# Designing a minibinder for an Actinomycetes LysM protein

The target was a LysM peptidoglycan-binding domain-containing protein from Actinomycetes.

Target sequence: MVTVPVIYGPLIVPGYIGYREHAVVRGETLSAIALAHYGDSRLYRRVLRANPQLADPDVIVPGQVLRIPIGA

Starting binder: PLVDSADWDVEESTYREPGDPEFTIVRVRLTDKRGNVAFVGASFDPDSDEPWPAIALELAPGASDAERRRLLAAAREVAERLAERLRRARQ

Predicted complex (target, then binder):
């Protein structure tokens, strides 16, 4: 079975009004992605919360598309 | 129960951040008989007053709109129940 990731809009949560897509680059961490998008690497929790397909913040693969919450 | 197990393959897990166990994400993976998958996460964060639910779908090729809607409805019900569980645990 071949699956195709489809990301649907998140449930409405205070301070969360949309998202940007980010394709994971080889060697990136969630902290680096948060630094690039928010200016603060500690905000990786926002990315982790918005992407329930991620079992562990250390398990992301190149080419994987993540939702980056906007409006926090 | 989060959903009727006769209709769904249900796997639940919990992520607890090392060094800050109050930051918790409960995850549920729902798989229907056709291999369509929904991931549901609900998180508790000591800096937040409310659980943060999120849903992601991974549909099999050729999945119908009816299959997508049914999976999403089940995922939304799970998200609500996980949020309730986290609110109760906070008390």
């Amino acid at each position: 079975m071949v699956t195709v990731p489809v990301i649907y809009g998140p449930l409405i949560v205070p301070g969360y009004i949309g998202y940007r897509e980010h394709a994971v680059v080889r060697g990136e961490t969630l902290s680096a992605i948060a630094l690039a998008h928010y200016g603060d690497s500690r905000l990786y929790r926002r990315v982790l919360r918005a992407n329930p397909q991620l079992a562990d913040p250390d398990v992301i693969v190149p080419g994987q598309v993540l939702r980056i919450p906007i409006g926090a | 129960p989060l959903v009727d197990s006769a209709d769904w393959d249900v796997e639940e897990s919990t992520y607890r951040e090392p060094g800050d166990p109050e930051f918790t994400i409960v995850r549920v993976r729902l798989t229907d008989k056709r291999g369509n998958v929904a991931f549901v996460g609900a998180s508790f964060d000591p800096d937040s007053d409310e659980p943060w639910p999120a849903i992601a779908l991974e549909l099999a090729p050729g999945a119908s709109d009816a299959e997508r809607r049914r999976l999403l409805a089940a995922a939304r019900e799970v998200a609500e129940r996980l949020a309730e569980r986290l609110r109760r645990a906070r008390q």

Every structure and every effect on binding described here was computed, not measured.

## Design 1

For the starting binder, our initial reference, mutating phenylalanine 39 to serine, proline 53 to aspartate, leucine 57 to lysine and glutamate 58 to lysine was predicted to hinder binding severely. No reliable complex emerged, and the reference stood. Phe39 had rested on target Pro52 and Gln53, and Leu57 on target Tyr8. Losing that nonpolar surface may have mattered, but the mutations could not be separated.

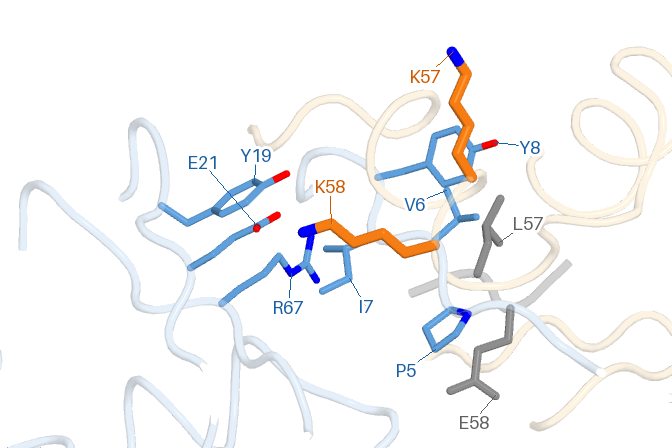
Leucine 57 and glutamate 58 to lysine, overlaid on the earlier pose near target Pro5, Val6 and Tyr8, with old side chains gray, new ones orange and target residues blue. Throughout, dashed lines are the polar contacts of just the one model drawn; the text counts only contacts that most of the models share.

## Design 2

With isoleucine 25 to methionine, arginine 27 to lysine, aspartate 45 to glutamine and leucine 59 to phenylalanine, the target was expected to be held more weakly. Binder Phe59 gained contact with target Val2 and Val4, but neutral Gln45 gave up the salt bridge to target Arg49. The backbone hydrogen bond from binder Ile55 to target Arg67 also disappeared. The reference was unchanged.

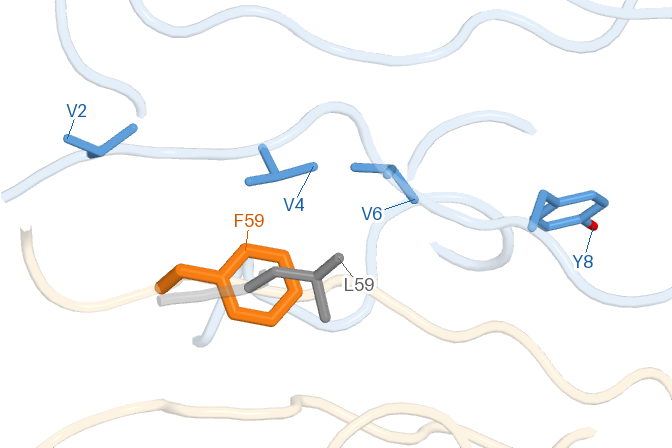
Leucine 59 to phenylalanine beside target Val2, Val4, Val6 and Tyr8.

## Design 3

Consider tryptophan 52 to phenylalanine, glutamate 58 to leucine, alanine 73 to aspartate and arginine 76 to threonine, which together left predicted binding about the same. The binder's smaller Phe52 ring still met target Tyr16 and Arg49 but no longer Val13, and its residue 58 moved from target Pro5 to Thr3. Binder helix positions 73 and 76 had no persistent contact before or after. None was carried forward.

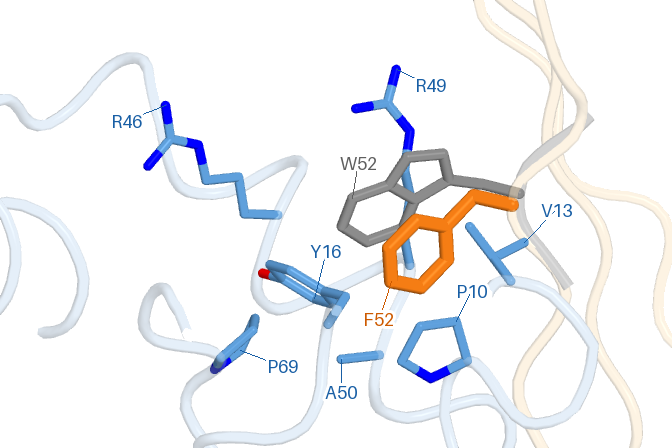
Tryptophan 52 to phenylalanine near target Val13, Tyr16 and Arg49.

## Design 4

For this binder, phenylalanine 23 to alanine, alanine 54 to glycine, leucine 57 to phenylalanine and leucine 59 to valine were predicted to hinder binding. They were dropped, and the model gave no trustworthy arrangement to inspect. Plausibly, alanine removed the ring that had covered target Arg45 and Arg49, while glycine loosened the binder's fourth strand where it met target Ala50 and Pro52.

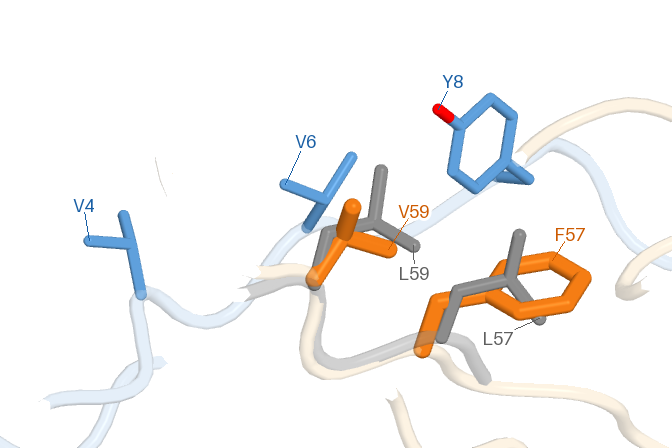
Leucine 57 to phenylalanine and leucine 59 to valine, overlaid on the earlier pose near target Val4, Val6 and Tyr8.

## Design 5

With proline 53 to lysine, the target was predicted to be held more tightly, and this became the reference. The proline, in the binder's fourth strand, had only grazed target Leu11 and Val13. Lys53 lay against target Ile12 and formed a main-chain hydrogen bond with it, while binder Ile55 gained another with target Pro10.

Proline has no backbone NH to donate, so removing it probably let the two strands pair further; no salt bridge involving the lysine appeared. The gain came despite binder Asp45 losing its salt bridge to target Arg49.

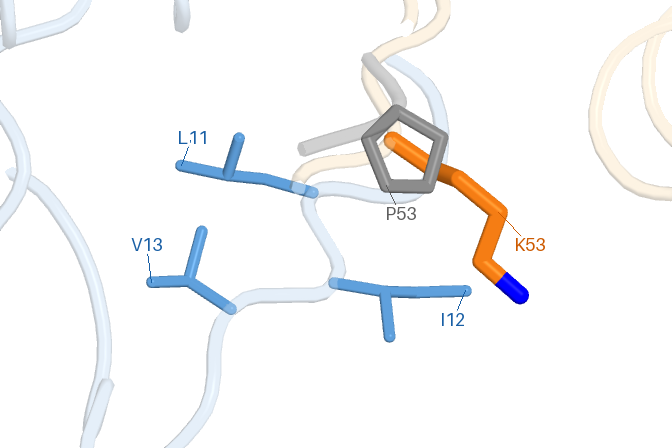
Proline 53 to lysine alongside target Leu11, Ile12 and Val13.

## Design 6

Take phenylalanine 39 to methionine, isoleucine 55 to tyrosine, alanine 56 to leucine and glutamate 58 to glutamine, which greatly worsened modelled binding. Binder Met39 kept the old contacts, but Tyr55 lost the main-chain pairing with target Gly9 and Pro10. Binder Leu56 left target Tyr8, and Gln58 left target Val4 and Val6. Extra bulk at two adjacent positions may have pried the strands apart. The reference stood.

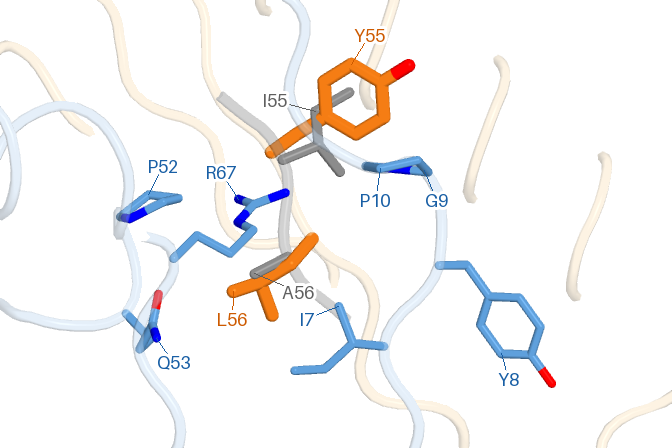
Isoleucine 55 to tyrosine and alanine 56 to leucine near target Tyr8, Gly9, Pro10 and Pro52.

## Design 7

For this binder, proline 21 to aspartate, phenylalanine 23 to aspartate, phenylalanine 39 to tryptophan and tryptophan 52 to phenylalanine were computed to hinder binding, and were not kept. Binder Asp23 made a salt bridge with target Arg45 but gave up the ring's packing on Leu48 and Arg49, perhaps a poor exchange. Binder Trp39 and Phe52 stayed broadly at their old sites, and Asp21 made no lasting contact.

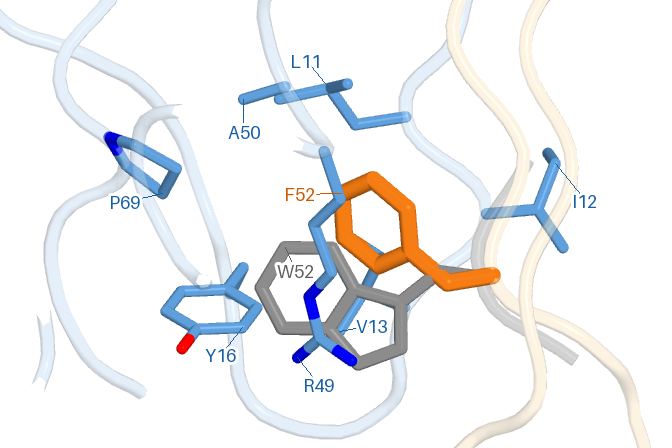
Tryptophan 52 to phenylalanine among target Leu11, Val13, Tyr16, Arg49 and Ala50.

## Design 8

With phenylalanine 44 to glutamate, serine 48 to methionine, proline 51 to isoleucine and alanine 54 to isoleucine, a weaker hold on the target was predicted. Binder Met48 reached target Val13 and Pro14, and Ile54 reached target Leu11. Yet binder Ile55 lost its main-chain bond to target Pro10, and Glu58 came away from target Val4 and Val6. The new packing apparently cost strand pairing, and the reference remained.

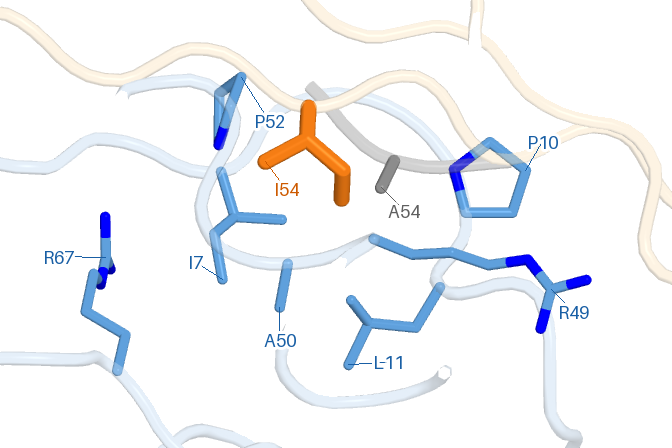
Alanine 54 to isoleucine near target Leu11, Ala50 and Pro52.

## Design 9

Consider phenylalanine 23 to methionine, isoleucine 55 to leucine, glutamate 58 to aspartate and leucine 59 to alanine, which sharply worsened predicted binding. Binder Met23 preserved the ring's contacts, so the damage seemed to lie along the fourth strand and the loop after it. There, Leu55 lost its backbone bonds to target Gly9, Pro10 and Arg67, Asp58 lost target Val4 and Val6, and Ala59 no longer reached target Ile7. The set was discarded.

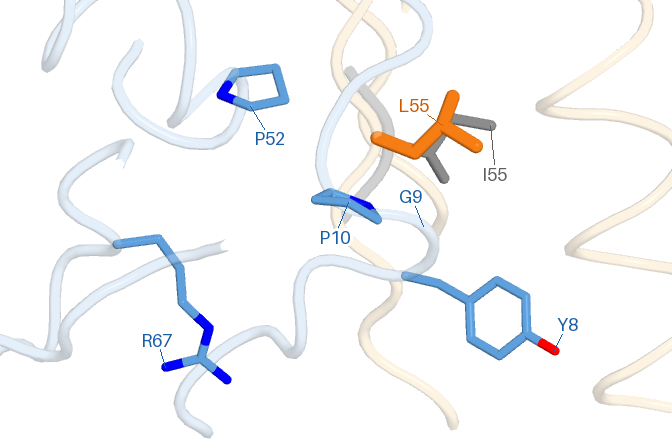
Isoleucine 55 to leucine near target Gly9, Pro10 and Arg67.

## Design 10

For this binder, glutamate 50 to valine was predicted to be roughly binding-neutral. This loop position had only brushed target Pro14, and valine settled against it. One small nonpolar contact at the rim apparently added little, and the reference kept glutamate.

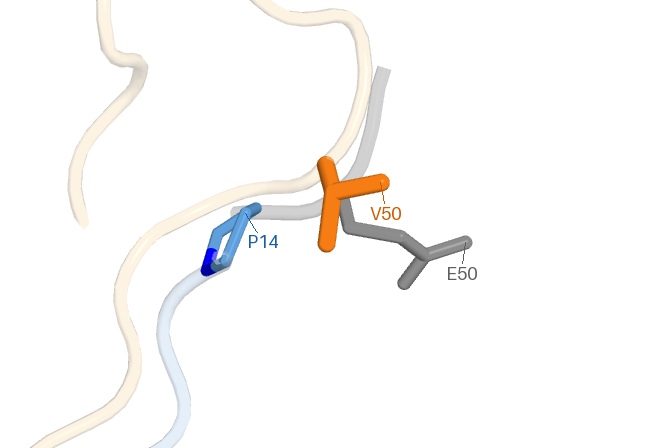
Glutamate 50 to valine beside target Pro14.

## Design 11

With glutamate 17 to aspartate, the target was expected to be held about as tightly as before. The shorter acid in this binder loop kept both the hydrogen bond to target Tyr44 and the salt bridge to Arg45, suggesting that either length would serve. Binder Asp20 lost its own bridge to target Arg45 without evident cost. The reference did not change.

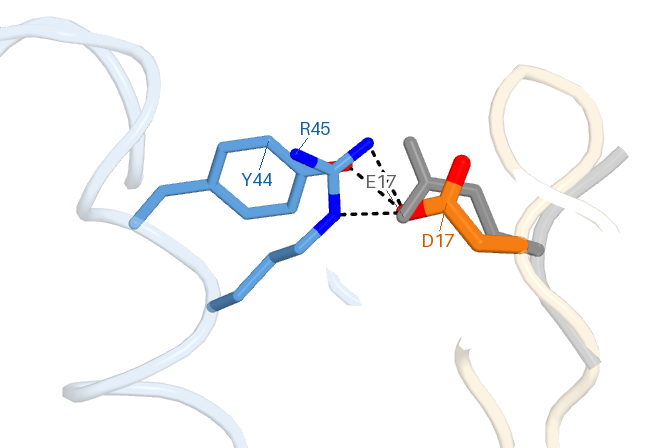
Glutamate 17 to aspartate facing target Tyr44 and Arg45.

## Design 12

Take glutamate 17 to aspartate, isoleucine 25 to arginine, phenylalanine 44 to tyrosine and leucine 57 to tyrosine, which improved predicted binding and together formed the new reference. Ile25, on the binder's second strand, had simply packed against target Leu48 and Arg49. Arg25 kept the Leu48 contact and hydrogen-bonded to the backbone of target Leu48, Leu54 and Ala55. Binder Arg27 shifted its bonds from target Leu54 and Ala55 to Pro52 and Gln53.

Arginine's several donors suit the exposed carbonyls at the end of a helix and in the following loop, making Arg25 a likely contributor, though it was not isolated. Binder Tyr57 also added packing on target Ile7, while Asp17 and Tyr44 retained their predecessors' contacts.

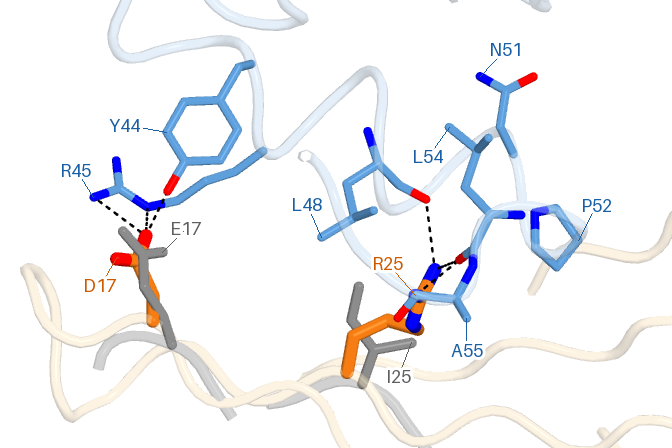
Isoleucine 25 to arginine and glutamate 17 to aspartate near target Tyr44, Arg45, Leu48, Leu54 and Ala55.

## Design 13

For this binder, arginine 27 to leucine was predicted to hinder binding severely, and was rejected. Leucine still touched target Ala55 but could not donate the side-chain hydrogen bonds to the backbone of target Pro52 and Gln53. Binder Arg25 also lost its bond to target Ala55, though it found Asn51. As a lone mutation, this argued strongly that the target loop needed hydrogen-bond donors as well as packing.

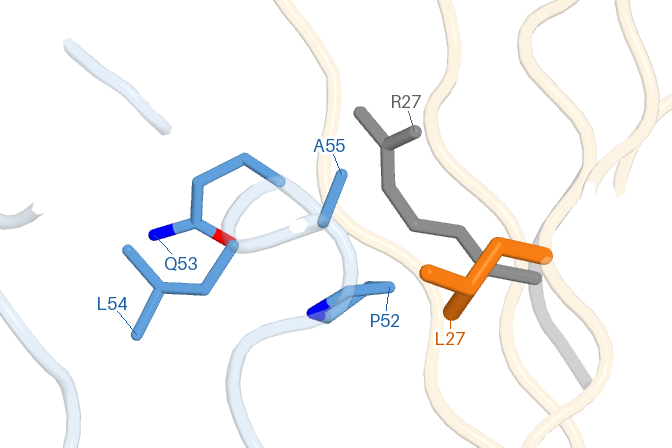
Arginine 27 to leucine beside target Pro52, Gln53, Leu54 and Ala55.

## Design 14

With arginine 27 to proline, phenylalanine 39 to isoleucine, lysine 53 to arginine and alanine 56 to glutamate, a far weaker hold was predicted. The complex could not be placed with confidence, and the reference stood. Losing binder Arg27 might have sufficed, although proline could also have disrupted its strand, and Glu56 put a charge where alanine had met target Tyr8 and Pro52.

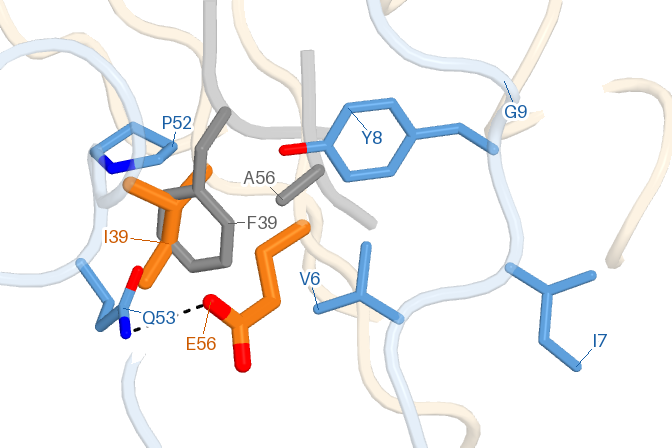
Alanine 56 to glutamate and phenylalanine 39 to isoleucine near target Tyr8, Pro52 and Gln53.

## Design 15

Consider proline 18 to aspartate, phenylalanine 23 to glutamate, phenylalanine 39 to tryptophan and tyrosine 57 to isoleucine, which greatly worsened computed binding. Binder Trp39 and Ile57 kept their contacts, and Asp18 made no stable one. Binder Glu23 traded broad packing on the target helix for a salt bridge to Arg49, while binder Ser43 and Tyr44 lost their hydrogen bonds to that arginine. Charge pairing again seemed a poor substitute for the ring, and nothing was kept.

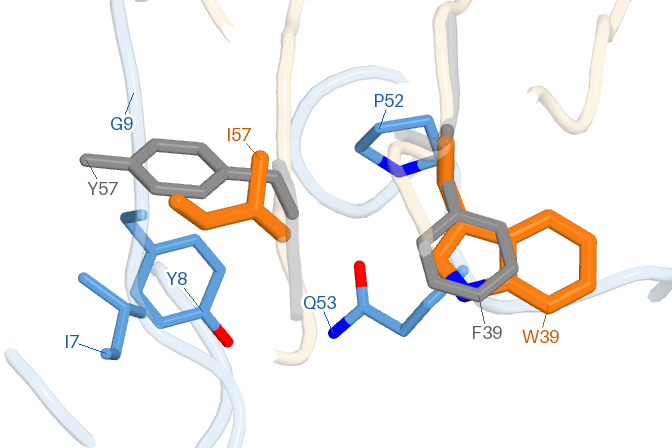
Tyrosine 57 to isoleucine and phenylalanine 39 to tryptophan near target Ile7, Pro52 and Gln53.

## Design 16

For this binder, phenylalanine 23 to histidine, tyrosine 44 to phenylalanine, glutamate 50 to histidine and isoleucine 55 to leucine were predicted to hinder binding badly. Binder His23 only skimmed target Arg49, and Phe44 lost the backbone bond to it. Binder Leu55 kept its strand pairing this time, so leucine did not necessarily break it. The thinner coverage of the target helix looked more responsible. The reference remained.

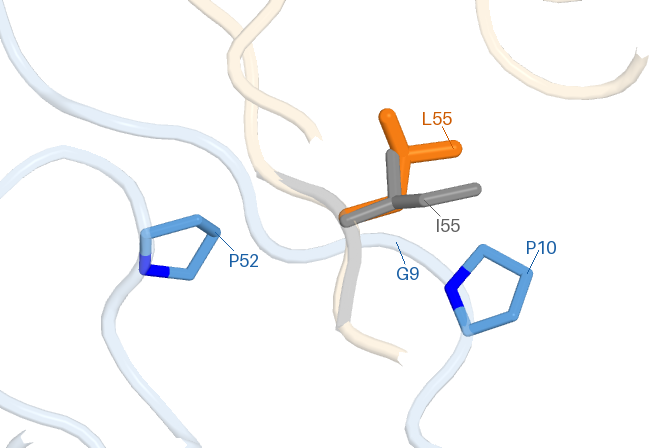
Isoleucine 55 to leucine near target Gly9, Pro10 and Pro52.

## Design 17

With alanine 54 to isoleucine alone, the target was predicted to be held far more weakly, and the mutation was dropped. The binder's alanine had fitted against target Ala50 and Pro52. Isoleucine met target Ile7 instead, and the whole pose shifted, separating binder Trp52 from target Val13 and binder Tyr44 from target Arg49. Together with design 8, this suggested too little room for a large branched side chain.

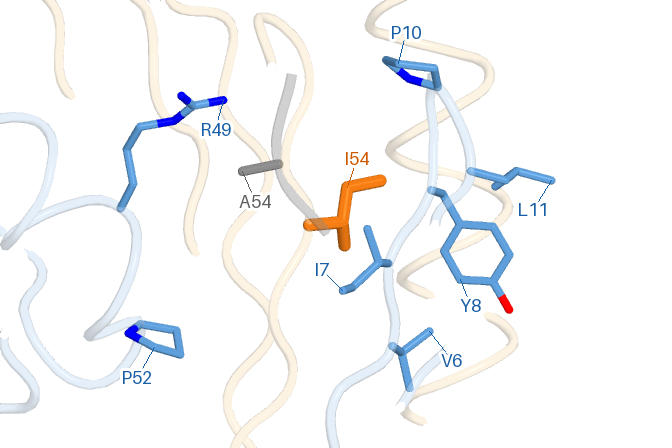
Alanine 54 to isoleucine near target Ile7, Leu11, Arg49 and Pro52.

## What the predictions favored

The best was design 12, with a confidently modelled interface and far better predicted binding than the start. It carried proline 53 to lysine, glutamate 17 to aspartate, isoleucine 25 to arginine, phenylalanine 44 to tyrosine and leucine 57 to tyrosine.

Final binder: PLVDSADWDVEESTYRDPGDPEFTRVRVRLTDKRGNVAFVGASYDPDSDEPWKAIAYELAPGASDAERRRLLAAAREVAERLAERLRRARQ

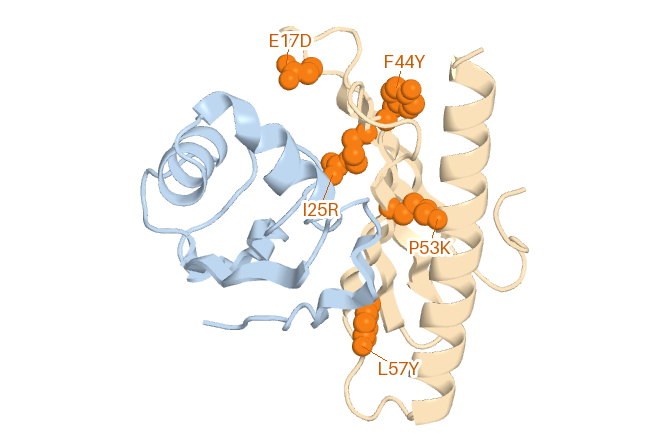
The final complex, with the target pale blue, the binder pale orange and side chains that differ from the start as orange spheres.

The predictions favored a binder strand pairing with target Ile7 through Ile12, using the backbone at binder positions 53, 55 and 57. That meant lysine rather than proline at 53 and a small alanine at 54. Ile55, Ala56 and Tyr57 completed the strand, though they were never tested singly.

The target backbone from Leu48 to Ala55 favored hydrogen-bond donors, with arginine at binder position 27 and probably at 25. Binder Phe23, Phe39 and Trp52 supplied broad packing around target Arg49 and Pro52, although their replacements were only seen in combinations. Either acid at binder position 17 suited target Tyr44 and Arg45.

On these predictions, a binder should avoid bulk at 54, loss of Arg27 and probably polar replacements for Phe23. Extra salt bridges or rim contacts did not make up for disturbed strand pairing or lost packing on the target helix.